The target was a GCN5 family acetyltransferase from Actinomycetes.

Target sequence: MRIAGAAVTLREFDRDDTGRAHDIVGDPRVTDQLSFDAKSLEEAEFMVAGIVERAHREPRTEFYLAVDHGGALVGFVRLGLAGVHAAKLGYAIRADRWGRGHATDAVRTVLGLGFGVLNLRRISAAIGPDNLASVAVVERLGFTREGRIRDHVFTNGAWRDSILYSLLQPEWEAAARGSRPR

Starting minibinder: SNAELLTPDFRRKGREVYRLYRQGQDAEDLINSYFSDEEVKEASRRYLKYLVKNPSEAPGGDFFI

Every structure and effect on binding described here was computed, not measured.

The first step changed binder phenylalanine 63 to tyrosine, at a loop position resting against target Arg78. The variant was predicted to associate about as readily as the starting design, which remained the current lead. Tyr63 kept that contact and also reached target Glu62, so the hydroxyl apparently fitted but added little.

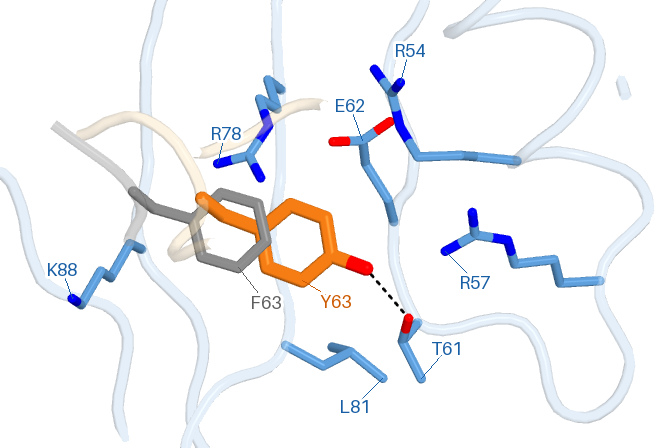
Phenylalanine 63 (gray) to tyrosine (orange) is shown with target residues in blue, including Glu62 and Arg78. Only one of the repeated predictions is pictured each time, with dashes for its possible hydrogen bonds; the description keeps to bonds found in a majority of the models.

Tyrosine 50 to leucine replaced a ring in the binder's third helix that lay against target Glu43, Phe46 and Met47. Modelled binding was far weaker than the current lead's. No reliable pose emerged; the smaller leucine may have covered too little of this largely nonpolar patch.

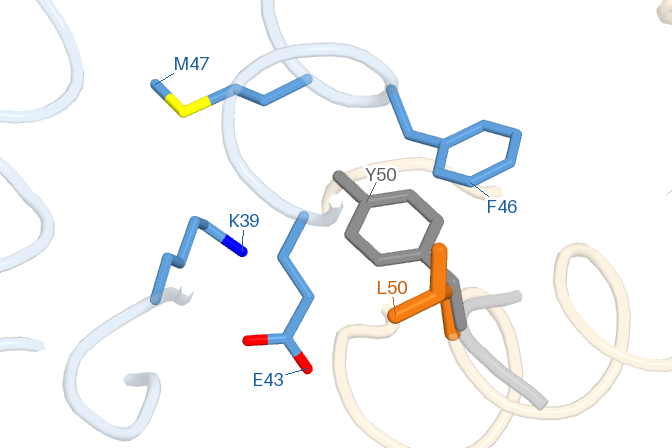
Tyrosine 50 to leucine is shown with target Glu43, Phe46 and Met47.

Alanine 3 to glutamate altered the binder's N-terminal loop where it grazed target Arg15 and Glu45. The substitution left predicted potency essentially unchanged. Glu3 only brushed target Arg15, probably too loosely for their opposite charges to help.

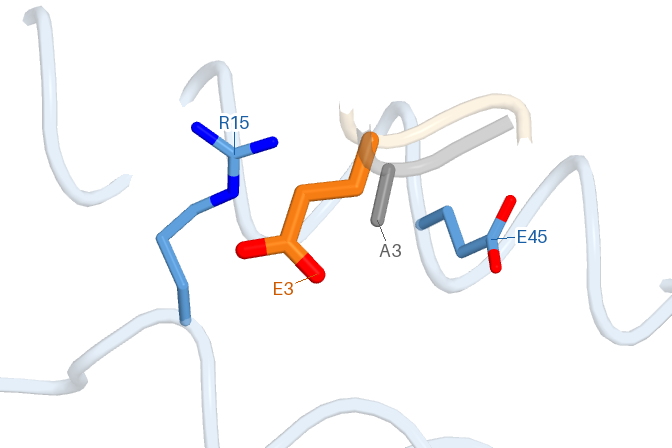
Alanine 3 to glutamate appears beside target Arg15 and Glu45.

In the binder's first helix, arginine 15 to valine replaced a residue that formed a salt bridge with target Glu53 but sat near the positive target Arg57. The computed effect was neither stronger nor weaker binding. Val15 made no lasting contact, so losing an attraction and a repulsion together may have cancelled out.

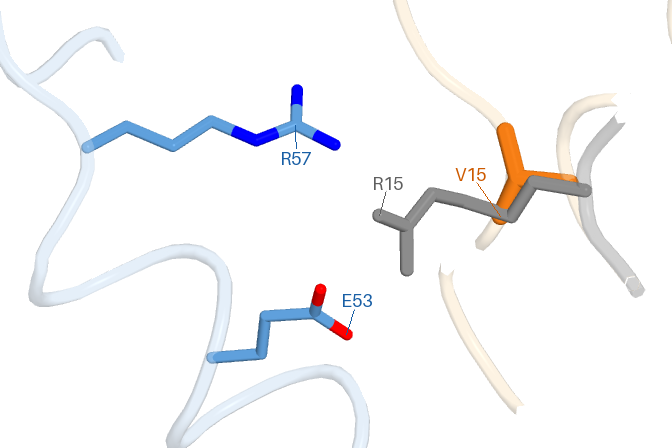
Arginine 15 to valine is shown with target Glu53 and Arg57.

Alanine 3 to serine revisited the binder residue that skimmed target Arg15 and Glu45. Predicted binding strength stayed level with the current lead's. Ser3 remained just as peripheral, and a new backbone hydrogen bond elsewhere, from binder Ile65 to target Ile127, brought no evident benefit.

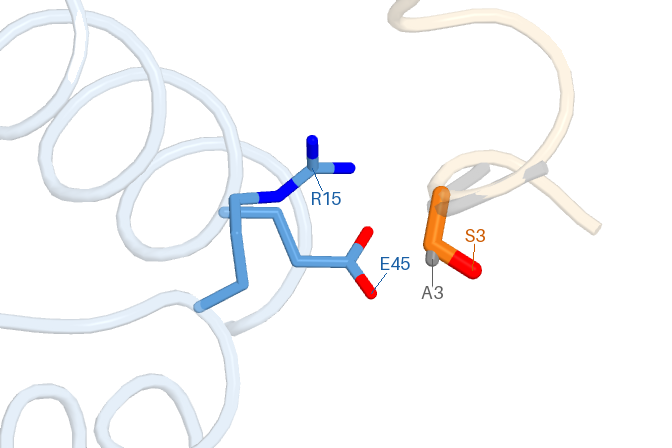
Alanine 3 to serine appears beside target Arg15 and Glu45.

Tyrosine 50 to arginine put a charge where the binder's ring had met target Glu43, Phe46 and Met47. This variant was predicted to associate far less readily than the current lead, and it could not be placed with confidence. Together with the leucine result, this suggested that the patch favored a broad aromatic face over a flexible or aliphatic side chain.

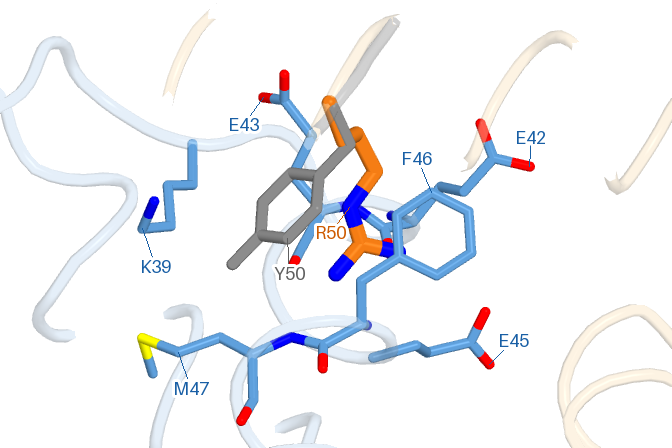
Tyrosine 50 to arginine is overlaid on the earlier pose, near target Glu43, Phe46 and Met47.

One helical turn away, tyrosine 47 to valine replaced another binder ring touching target Phe46. Binding was computed to be weaker than the current lead's. The pose was uncertain, but lost aromatic contact or valine's low helix propensity could have been responsible.

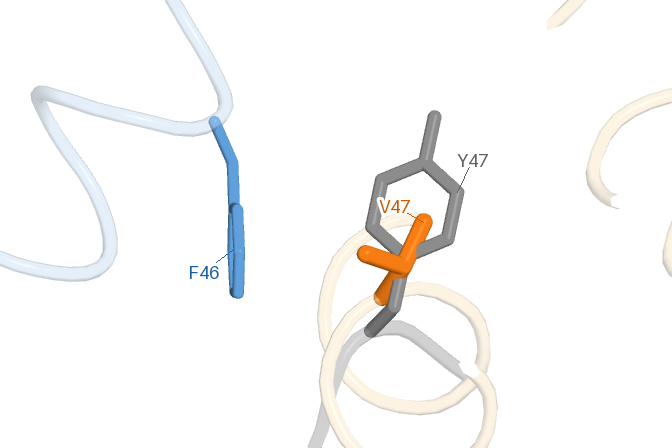
Tyrosine 47 to valine is shown with target Phe46.

Asparagine 2 to arginine changed a binder loop residue that leaned on target Glu42 and hydrogen-bonded to it. Expected potency hardly moved, and the starting design was still the current lead. Arg2 formed a salt bridge with the same glutamate, apparently an even trade.

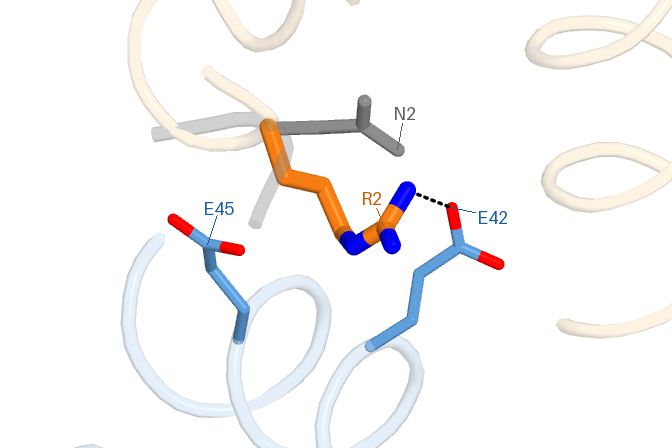
Asparagine 2 to arginine appears beside target Glu42 and Glu45.

In the binder's C-terminal tail, phenylalanine 64 to arginine replaced a residue that touched target Ser35 and Val153, its backbone hydrogen-bonding to that serine. The predicted effect was stronger binding, and the variant became the current lead. Arg64 kept those contacts and added hydrogen bonds to target Ser162 and the backbones of target Gln33 and Asp161. Its guanidinium group probably satisfied oxygen acceptors that a phenyl ring could not.

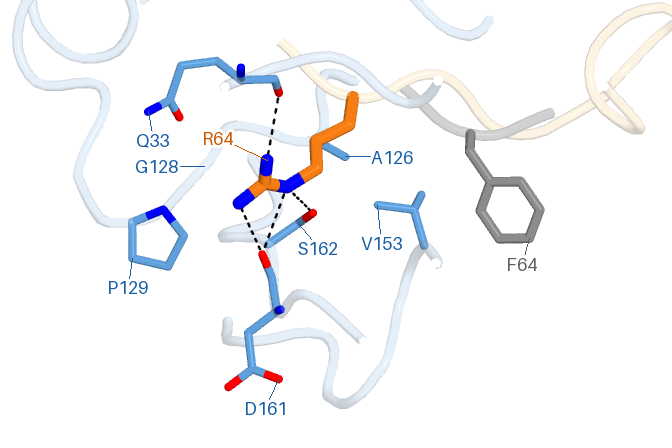
Phenylalanine 64 to arginine is shown near target Gln33, Val153, Asp161 and Ser162, with the old binder overlaid on the new pose.

Arginine 11 to valine, in the binder's first helix, replaced a residue that touched target Ala49, paired with target Glu53 and lay near the like-charged target Arg15. Modelled binding strength rose, and this variant, retaining Arg64, became the current lead. Val11 nestled against target Ala49 and Glu53. Compact packing and relief from repulsion likely outweighed the lost salt bridge.

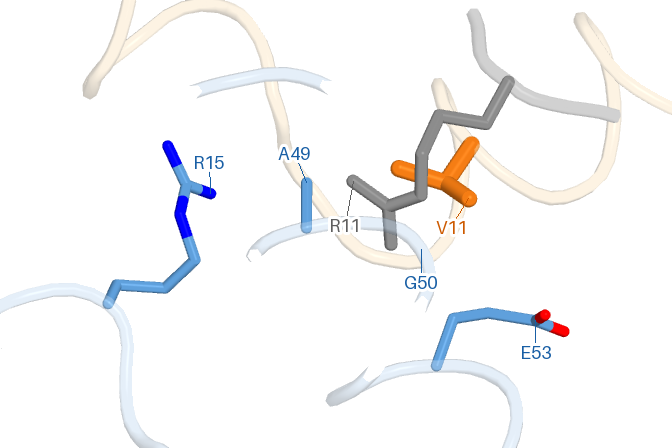
Arginine 11 to valine is shown with target Arg15, Ala49 and Glu53.

Glutamate 57 to aspartate shortened a binder loop residue that by then only grazed target Met47 and Arg54. The variant was expected to associate as readily as the current lead and was not kept. Asp57 brushed those residues and target Lys39, so length seemed unimportant at so loose a contact.

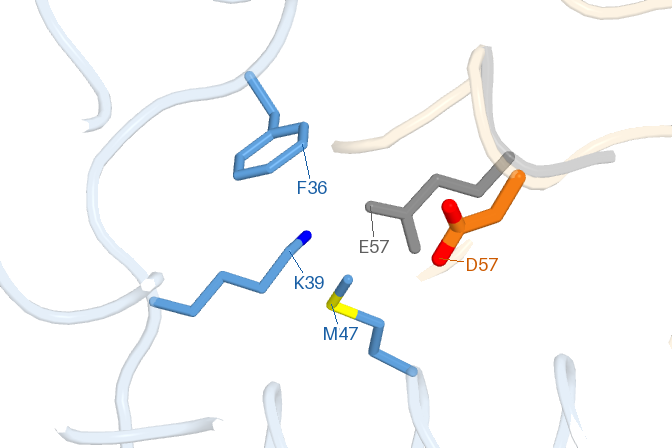
Glutamate 57 to aspartate appears with target Phe36, Lys39 and Met47.

Phenylalanine 63 to alanine removed a binder ring that now sat among target Leu34, Phe36, Phe76, Arg78 and Gly90. Predicted binding was weaker than the current lead's. Ala63 made only glancing contacts, presumably leaving this mostly hydrophobic pocket underfilled.

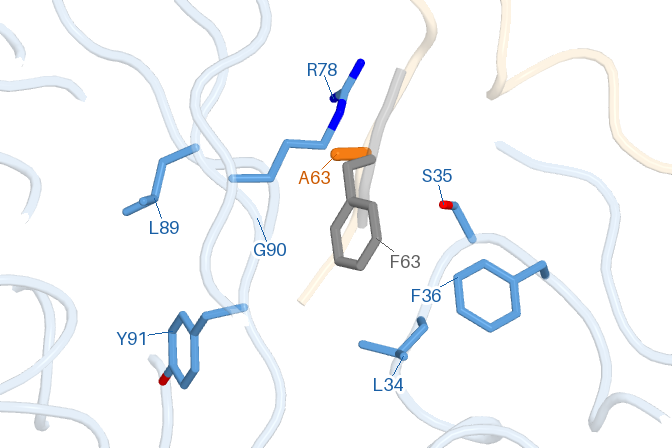
Phenylalanine 63 to alanine is shown with target Leu34, Phe36, Arg78 and Gly90.

Isoleucine 65 to arginine changed the binder's terminal residue, which lay against target Leu89, Gly90, Tyr91 and Ile127 while its backbone hydrogen-bonded to target Ala126, Gly128 and Asn131. The substitution lowered predicted potency. Arg65 gained hydrogen bonds to target Ser134 and the target Tyr91 backbone, but lost the Asn131 bond and packed only against Tyr91. The new polar contacts apparently could not replace the nonpolar fit.

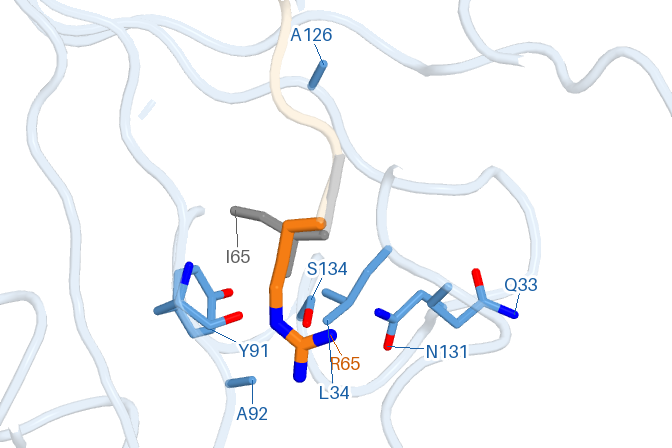
Isoleucine 65 to arginine appears with target Tyr91, Ala126, Asn131 and Ser134.

Arginine 64 to glutamate reversed the charge of the binder side chain that hydrogen-bonded to target Gln33, Asp161 and Ser162. The expected effect was weaker binding, so the current lead stood. Glu64 retained only its backbone bond to target Ser35, consistent with a site that rewarded hydrogen-bond donors, which a carboxylate lacks.

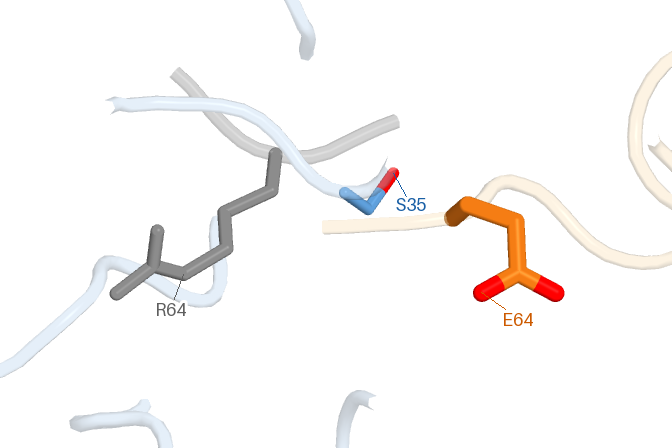
Arginine 64 to glutamate is shown near target Ser35, with the old binder overlaid on the new pose.

The next step changed binder arginine 15 to aspartate, where the arginine had paired with target Glu53 while facing target Arg54 and Arg57. Predicted binding strength was far higher, and the variant became the current lead. Asp15 formed salt bridges with both arginines, though it sat near the negative Glu53. Elsewhere, binder Tyr47 gained a hydrogen bond to target Arg54, and binder Ser56 bonded to target Ser35 and Arg78. Since valine had made no difference here earlier, the gain probably came from attracting the arginines, beyond simply removing a positive charge.

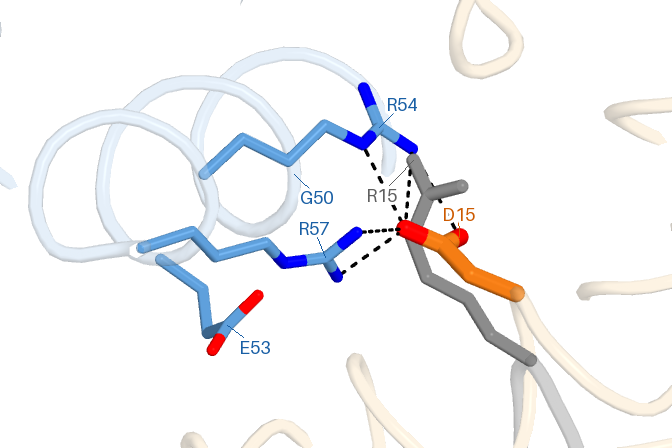
Arginine 15 to aspartate is shown with target Glu53, Arg54 and Arg57.

Arginine 12 to glutamine neutralized a residue in the binder's first helix that formed a salt bridge with target Glu53. The variant was predicted to associate about as readily as the current lead, which was retained. Gln12 only skimmed target Glu53 and Arg57, suggesting that the bridge had contributed little.

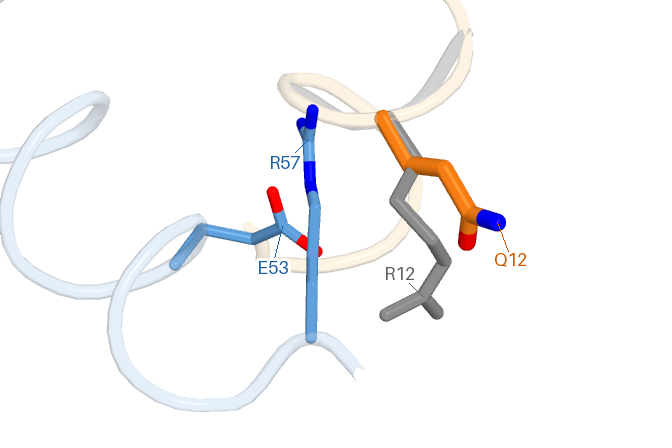
Arginine 12 to glutamine appears beside target Glu53 and Arg57.

Valine 11 to leucine enlarged the binder side chain resting on target Ala49 and Glu53. Computed binding was on par with the current lead's, and valine stayed. Leu11 touched the same residues, so the extra bulk seemed tolerated but unrewarded.

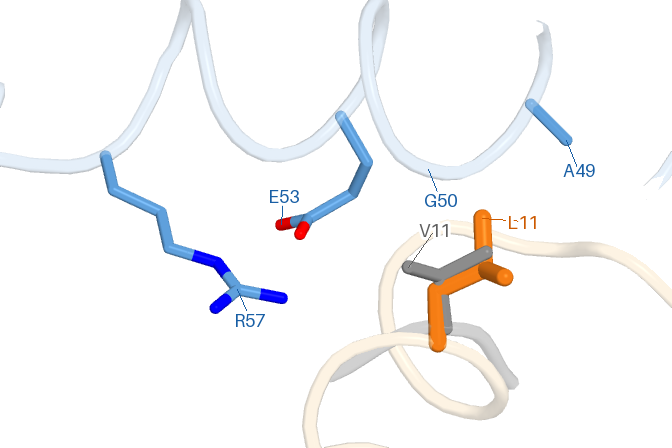
Valine 11 to leucine is shown with target Ala49 and Glu53.

The best-ranked design combined phenylalanine 64 to arginine, arginine 11 to valine and arginine 15 to aspartate. It had a confidently modelled interface and was predicted to bind far more strongly than the start.

Final sequence: SNAELLTPDFVRKGDEVYRLYRQGQDAEDLINSYFSDEEVKEASRRYLKYLVKNPSEAPGGDFRI

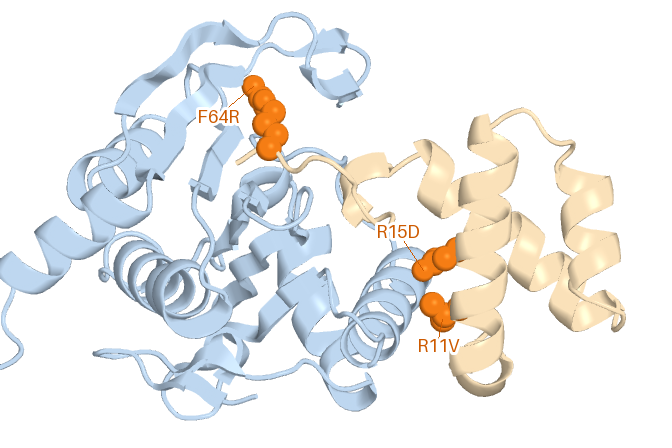
The final complex is shown with the target pale blue, the binder pale orange and the substituted side chains as orange spheres.

Along the target's helix, the predictions favored aromatic rings at binder positions 47 and 50, against target Phe46 and, for Tyr50, Met47. They preferred an aliphatic residue such as valine or leucine at binder position 11, over target Ala49, and an acidic one at position 15, facing target Arg54 and Arg57. In the binder's tail, they favored an aromatic ring at 63, arginine's hydrogen-bond donors at 64 and a hydrophobic side chain at 65, with its backbone bonded to target Ala126, Gly128 and Asn131.

The substitutions tried at binder positions 2, 3, 12 and 57 made little predicted difference, although Glu57 engaged target Tyr64 and Arg78 in the final design and was not retested there. The predictions argued against removing the binder's rings at 47, 63 and especially 50, against arginine at 11, 15 or 65, and against negative charge at 64.